The site on this Bacillaceae carbonic anhydrase posed a mixed chemical problem: leucines, isoleucines and aromatic rings lay among charged side chains and loops with exposed backbone. A binder had to cover the nonpolar surface while leaving the polar groups with partners or access to water.

Target sequence: MNSDERTKVLFLTEAEYQPECFSNYVNHINPEDIIILNSNGREVLHPFGEIMREIIITVYQEKIKEVYVVGDKGTDTSLLGQWTCPSVPQDKLETLEYLFKNCKPEFPGVNLREWLEGNKSATDYVQKNADTIRNHPLVPDDVVIRGFFINTGTEEKIEEMVF

Starting design, a helical minibinder of 90 residues: SRRLPRFARVEIGRMYLERISRIFSSPEGVREWLREQKERYPEKAEVYRKMLELLDDAIRDGNEELLAILRFLSESLLYNIIMEEYRRAQ

Folding the sequences together gives this model.
């Protein structure tokens, strides 16, 4: 007979962190009950993409009731130039723009350039990705989505938001 | 409200997760799925043909970023198919 007495908490982060960095922010939760999903940067969270799929799988398999989206203001930088993805040849970009228009009818406001550039600030990362998770049709209503900010140099929580 | 009822969201989630794990475990799985959709939906043949062309290029070149983009687009198409199937079953 399976009984799940322990509640785990999911953290979506833009970089690699150890669970101990967050354990004091969640009412003394054991680091072993913290699951971290690293988005490897400030990518725009696609509602049906790989990271969202992993969030959904984790929420159901581990019976997650809280999801934290963590932005690191210590890494806010600005890349000012016009940029194409270096690993995608220029002649393929027009085809990709066509495909983006024709394959994703449910994504108003996300185009190829935004997808390639990702979120420009920790604030955008937290707000946009938390909203995407909160409003996702596959995320249960009883899952609480929280966002907060840290600074890499101090790893100190600066601000908390509830979605 | 735009949100589906809880029981519908759970069912769609199960269908989506099952198909993702079965179909999209590799670039080759994505390729076979795209070929199947091209035959099944001739009205979107240009979309699937262009995706297959880029996918073959990405596999040949080991272009991980292009593979990620094409997987993202394929998953979007799969979700739309699942939503359509769900609506028809109601």
């Amino acid at each position: 007979m399976n009984s799940d007495e322990r509640t785990k908490v999911l953290f979506l982060t833009e970089a690699e962190y150890q669970p101990e960095c967050f354990s004091n922010y969640v009412n003394h939760i054991n680091p072993e009950d913290i699951i971290i999903l690293n988005s490897n940067g400030r990518e725009v969270l696609h509602p049906f993409g790989e990271i969202m799929r992993e969030i959904i799988i984790t929420v159901y398999q581990e019976k997650i009731k809280e999801v934290y989206v963590v932005g690191d203001k210590g890494t806010d930088t600005s890349l000012l130039g016009q940029w194409t993805c270096p690993s995608v040849p220029q002649d393929k970009l027009e085809t990709l723009e066509y495909l983006f228009k024709n394959c994703k009818p449910e994504f108003p406001g996300v185009n190829l350039r935004e997808w390639l550039e990702g979120n420009k600030s920790a604030t955008d990362y937290v707000q946009k990705n938390a909203d995407t998770i909160r409003n996702h049709p596959l995320v249960p209503d009883d899952v609480v989505i929280r966002g907060f900010f840290i600074n890499t140099g101090t790893e100190e929580k600066i601000e908390e938001m509830v979605f | 409200s735009r949100r589906l009822p809880r029981f519908a969201r759970v069912e769609i989630g199960r269908m989506y997760l099952e198909r993702i794990s079965r179909i999209f475990s590799s670039p080759e799985g994505v390729r076979e799925w795209l070929r199947e959709q091209k035959e099944r939906y001739p009205e979107k043949a240009e979309v699937y043909r262009k995706m297959l062309e880029l996918l073959d290029d990405a596999i040949r070149d080991g272009n991980e970023e292009l593979l990620a983009i094409l997987r993202f687009l394929s998953e979007s198409l799969l979700y739309n198919i699942i939503m359509e199937e769900y609506r028809r079953a109601q």

All structures and effects on binding described here came from computational prediction, not laboratory measurement. Each step mutated the template, meaning the best binder so far, and was compared with it.

The first step combined R3Q and R71P. Binder R3, in the N-terminal loop, had formed a salt bridge with target D141, while R71 in helix 4 sat near the like-charged target R53. The variant was predicted to engage the target far less strongly than the template, and was dropped. It could not be placed reliably, so its contacts were unknown. Proline lacks the amide hydrogen a helix needs and probably disturbed helix 4, although the lost charge at position 3 may have contributed.

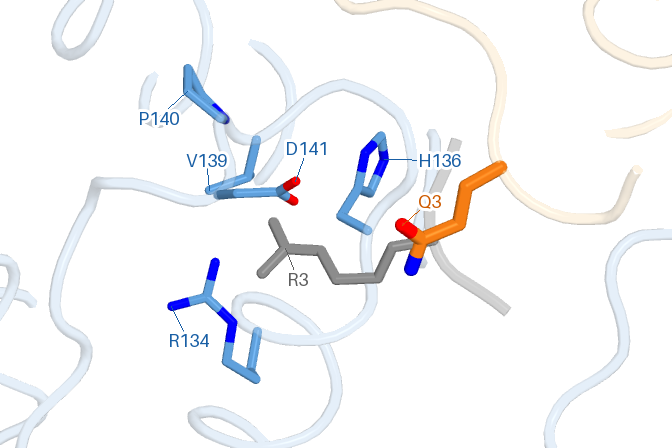
R3Q beside target R134, H136 and D141, with the old side chain gray, the new one orange and target residues blue. Only one of the repeated predictions is pictured each time, with dashes for its possible hydrogen bonds; the text follows the consensus of the predictions, so the two can differ.

The second step paired R9K with D57E. In helix 1, R9 had rested on target P137, hydrogen-bonded to the V139 backbone and formed a salt bridge with D141; in helix 3, D57 had paired with target K92. The predicted comparison was a tie, and the template stayed. Both new residues kept their predecessors' charges and contacts, which probably explained the result.

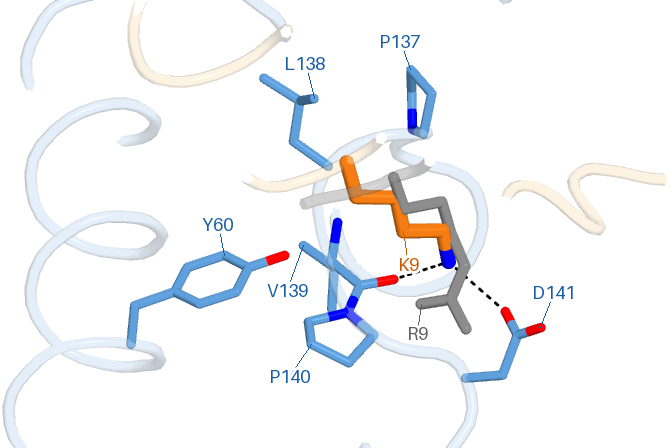
R9K beside target Y60 and the loop from P137 to D141.

Next came G13L and Y79F. G13 in helix 1 had only grazed target L138, and Y79 in helix 4 had lain against target F48 and P137. For predicted binding, the pair was highly beneficial, and it became the template. L13 reached target I56, Y60 and L138, while F79 kept the tyrosine's contacts and added H136 and L138. Leucine plausibly filled a nonpolar gap that glycine had left open, though this step could not separate the mutations. Binder R9 also shifted toward target Y60 and L138, losing its hold on P137, V139 and D141.

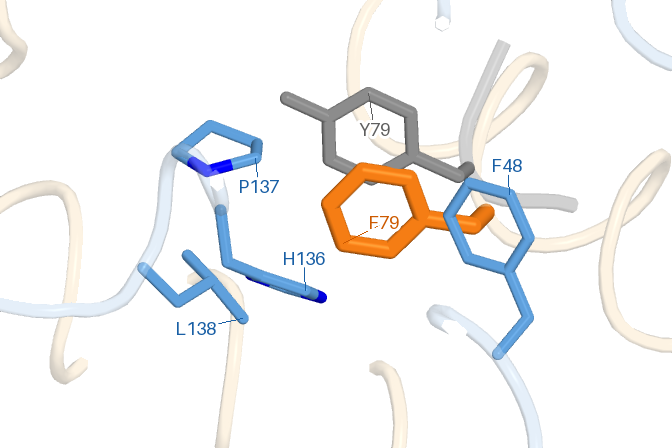
Y79F with target F48, H136, P137 and L138.

R9K was then tried alone. The arginine now hydrogen-bonded to target Y60 and lay against Y60, L138 and P140. The variant was predicted to bind more strongly than the template and was carried forward. K9 hydrogen-bonded to the backbone of target P137 and V139, lay along L138 to P140 and restored the salt bridge with D141. Lysine apparently helped here because it recovered a loop that arginine had left; in the second step, arginine had still held it.

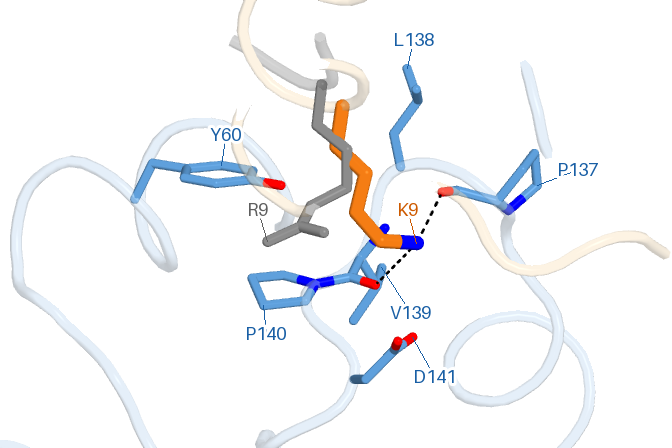
R9K with target Y60, P137, V139 and D141.

F72T replaced a helix 4 ring that had touched target H46, P47, F48, F100 and W115. The predicted advantage went to the variant, which became the template. T72 touched only H46 and W115. Elsewhere, binder L73 gained target W115, K50 gained L99 and E65 hydrogen-bonded to S87, while I69 lost F100 and L73 lost L99. The contacts did not readily explain the gain, but the smaller side chain may have let the helices settle more comfortably.

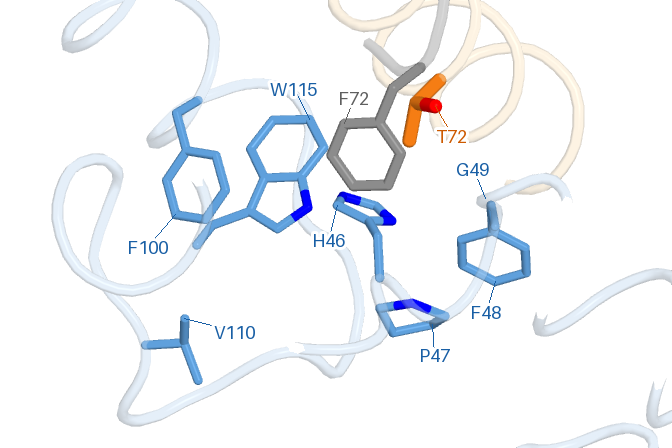
F72T among target H46, F48, F100 and W115.

I23V shortened a helix 1 residue that had no lasting contact with the target. Its predicted effect on binding was neutral, and it was not kept. Valine likewise stayed clear of the interface.

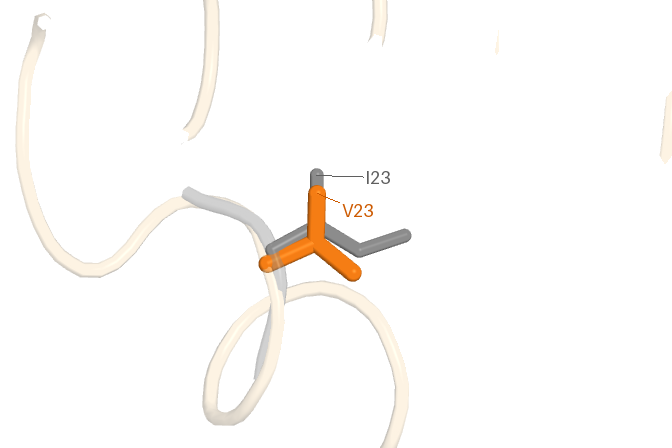
I23V, with no target residue close enough to be drawn.

R6E reversed a charge in helix 1, where R6 had touched target P140 and formed a salt bridge with D142, near the like-charged K65. The variant was predicted to bind about as strongly as the template, which stayed. E6 kept P140 and hydrogen-bonded to the backbone of target D141, but sat near that residue's negative charge. Binder L4 gained target P137, while K9 lost part of its grip on the loop. Gains and losses seemed to cancel.

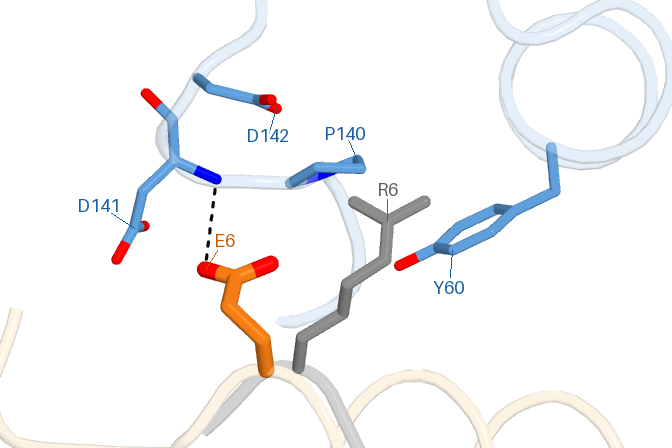
R6E beside target P140, D141 and D142.

L73I altered a helix 4 leucine that nestled against target F100, C103 and W115. The prediction favored the template, and the mutation was discarded. I73 retained only W115, and in helix 3, binder V47 and K50 lost target Y98 and L99 respectively. Isoleucine is just as nonpolar but branches closer to the backbone, so its shape probably suited this patch less well.

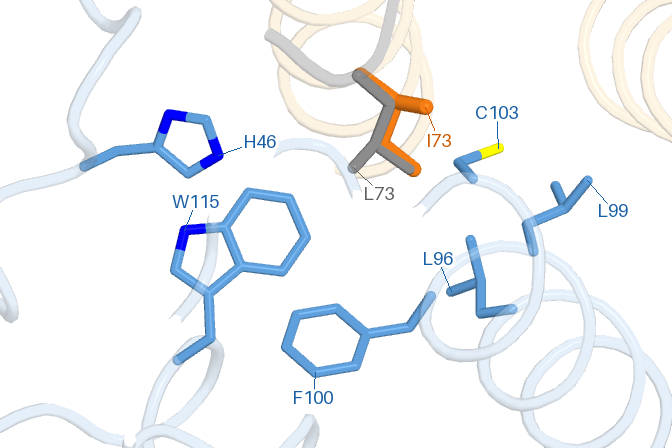
L73I among target L99, F100, C103 and W115.

The following step joined K9R to M51F. K9 had held the target loop from P137 to D141, and M51 in helix 3 had touched target L99. The pair was predicted to be detrimental to binding and was dropped. R9 again turned to target Y60, giving up the backbone hydrogen bonds and the D141 salt bridge, and binder R6 lost P140 and D142. F51 kept L99 and added C103. Since K9R undid an earlier gain, it was the likelier cause, leaving the effect of F51 unresolved.

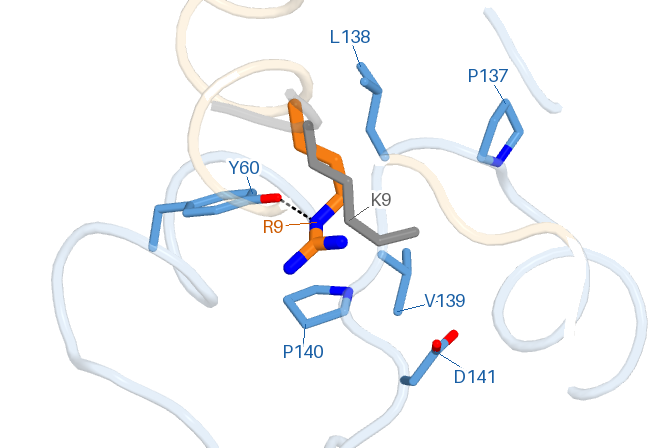
K9R with target Y60, L138, P140 and D141.

S21E put a charge at a helix 1 position with no persistent target contact. The variant engaged the target about as strongly as the template in the prediction, and was not adopted. E21 found no partner either. Binder E65 exchanged its hydrogen bond to target S87 for contact with P86, at no evident cost.

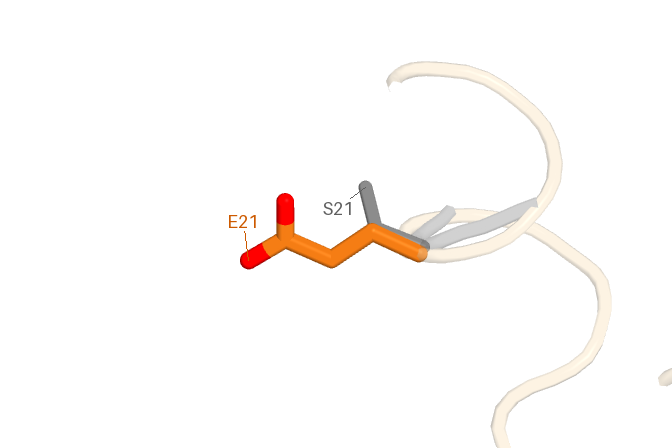
S21E, with no target residue near enough to show.

V10E changed a helix 1 valine that leaned on target Y60. Predicted binding came out level, so the template stayed. E10 still touched Y60, perhaps through the nonpolar part of its side chain. Among other small losses, binder R3 gave up its salt bridge with target D141, suggesting that this pairing was dispensable.

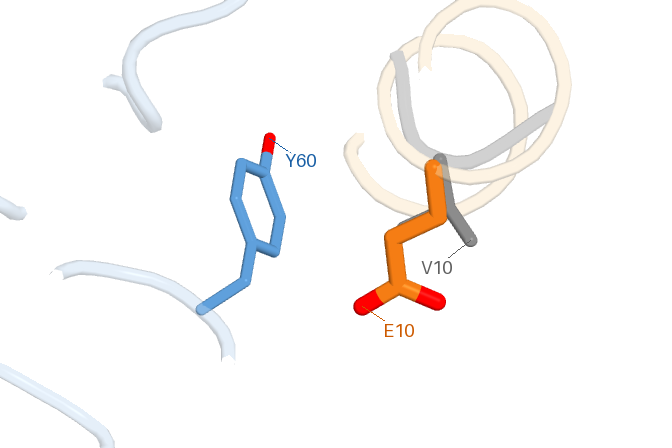
V10E against target Y60.

L54H and R71S were made together. L54 in helix 3 had lain across target K92, T95 and L96, and R71 still sat near target R53. The pair was neutral for predicted binding and was set aside. H54 kept the same neighbors and added a hydrogen bond to T95, while S71 made no lasting contact. Removing the apparent repulsion thus brought no net gain. That R71 could be replaced also supported proline as the trouble in the first step.

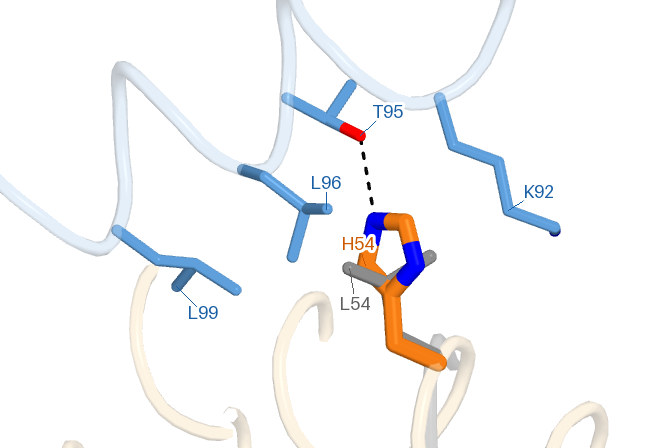
L54H with target K92, T95, L96 and L99.

R6E returned alongside N80D. R6 had contacted target P140 and D142, and N80 in helix 4 had rested on target P105. The variant was expected to bind about as strongly as the template, and neither mutation was kept. E6 behaved as before, again at the expense of some K9 contacts, and D80 only brushed P105. Neither position appeared to matter much.

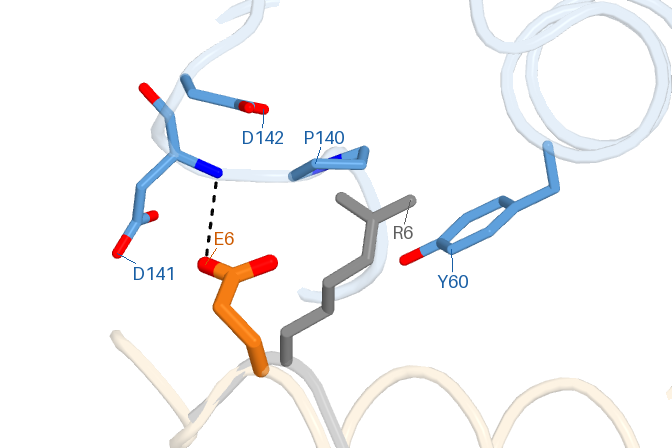
R6E near target Y60, P140, D141 and D142.

N80D was also combined with M51V, at the positions touching target P105 and L99 respectively. Neither side had a predicted advantage, and the template stayed. D80 moved against target K104, and V51 still reached L99. Binder L73 traded target F100 for L99, possibly compensating for the shorter side chain at 51.

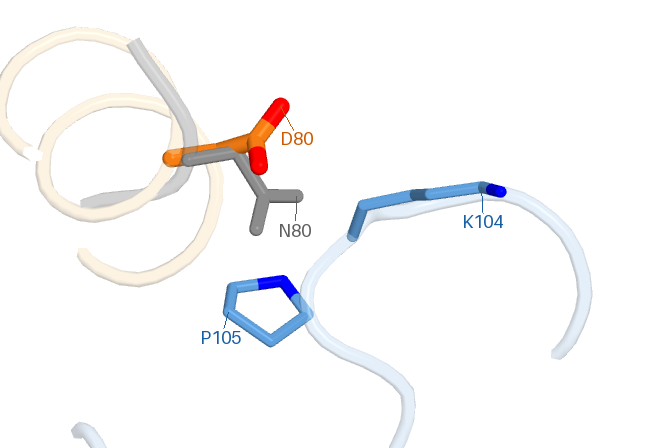
N80D beside target K104 and P105.

F79Y restored the original hydroxyl to the ring lying on target F48, P137 and L138. It was neutral for predicted binding, and phenylalanine was retained. Y79 made the same contacts, so the ring seemed to matter more than its hydroxyl. This pointed to G13L as the main source of the large gain in the third step, although the surrounding binder had since changed.

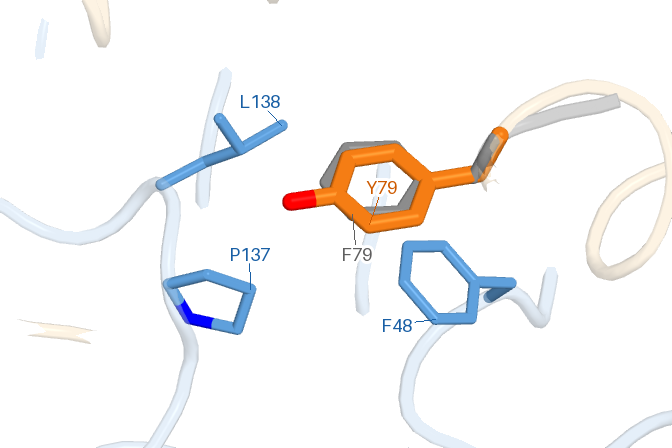
F79Y with target F48, P137 and L138.

The best design carried R9K, G13L, F72T and Y79F. It had a confidently modelled interface and was predicted to bind far better than the start.

Final sequence: SRRLPRFAKVEILRMYLERISRIFSSPEGVREWLREQKERYPEKAEVYRKMLELLDDAIRDGNEELLAILRTLSESLLFNIIMEEYRRAQ

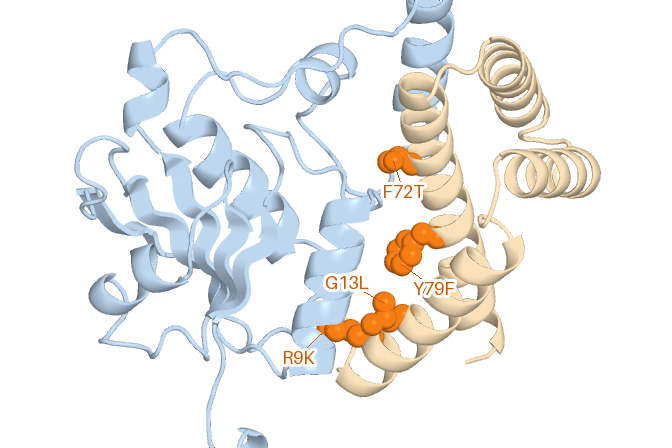
The final complex, with the target pale blue, the binder pale orange and side chains that differ from the start as orange spheres.

Overall, the predictions favored well-fitted nonpolar side chains on two target patches, with a positive charge anchoring the adjoining loop. Leucine at binder position 13 covered target I56, Y60 and L138, and leucine at 73 fitted F100, C103 and W115. Beside them, the predictions preferred lysine at 9, reaching the target's P137 and V139 backbone and D141, and threonine over phenylalanine at 72. Either phenylalanine or tyrosine served at 79. Helix 3 covered the target from K92 to L99 and tolerated histidine at 54 and valine at 51 in the combinations tried.

Acidic residues at binder positions 6, 10, 21 and 80 offered no predicted gain. The results argued against isoleucine at 73, arginine at 9 in the improved binder, a bulky ring at 72 and, by inference, glycine at 13 and proline within helix 4.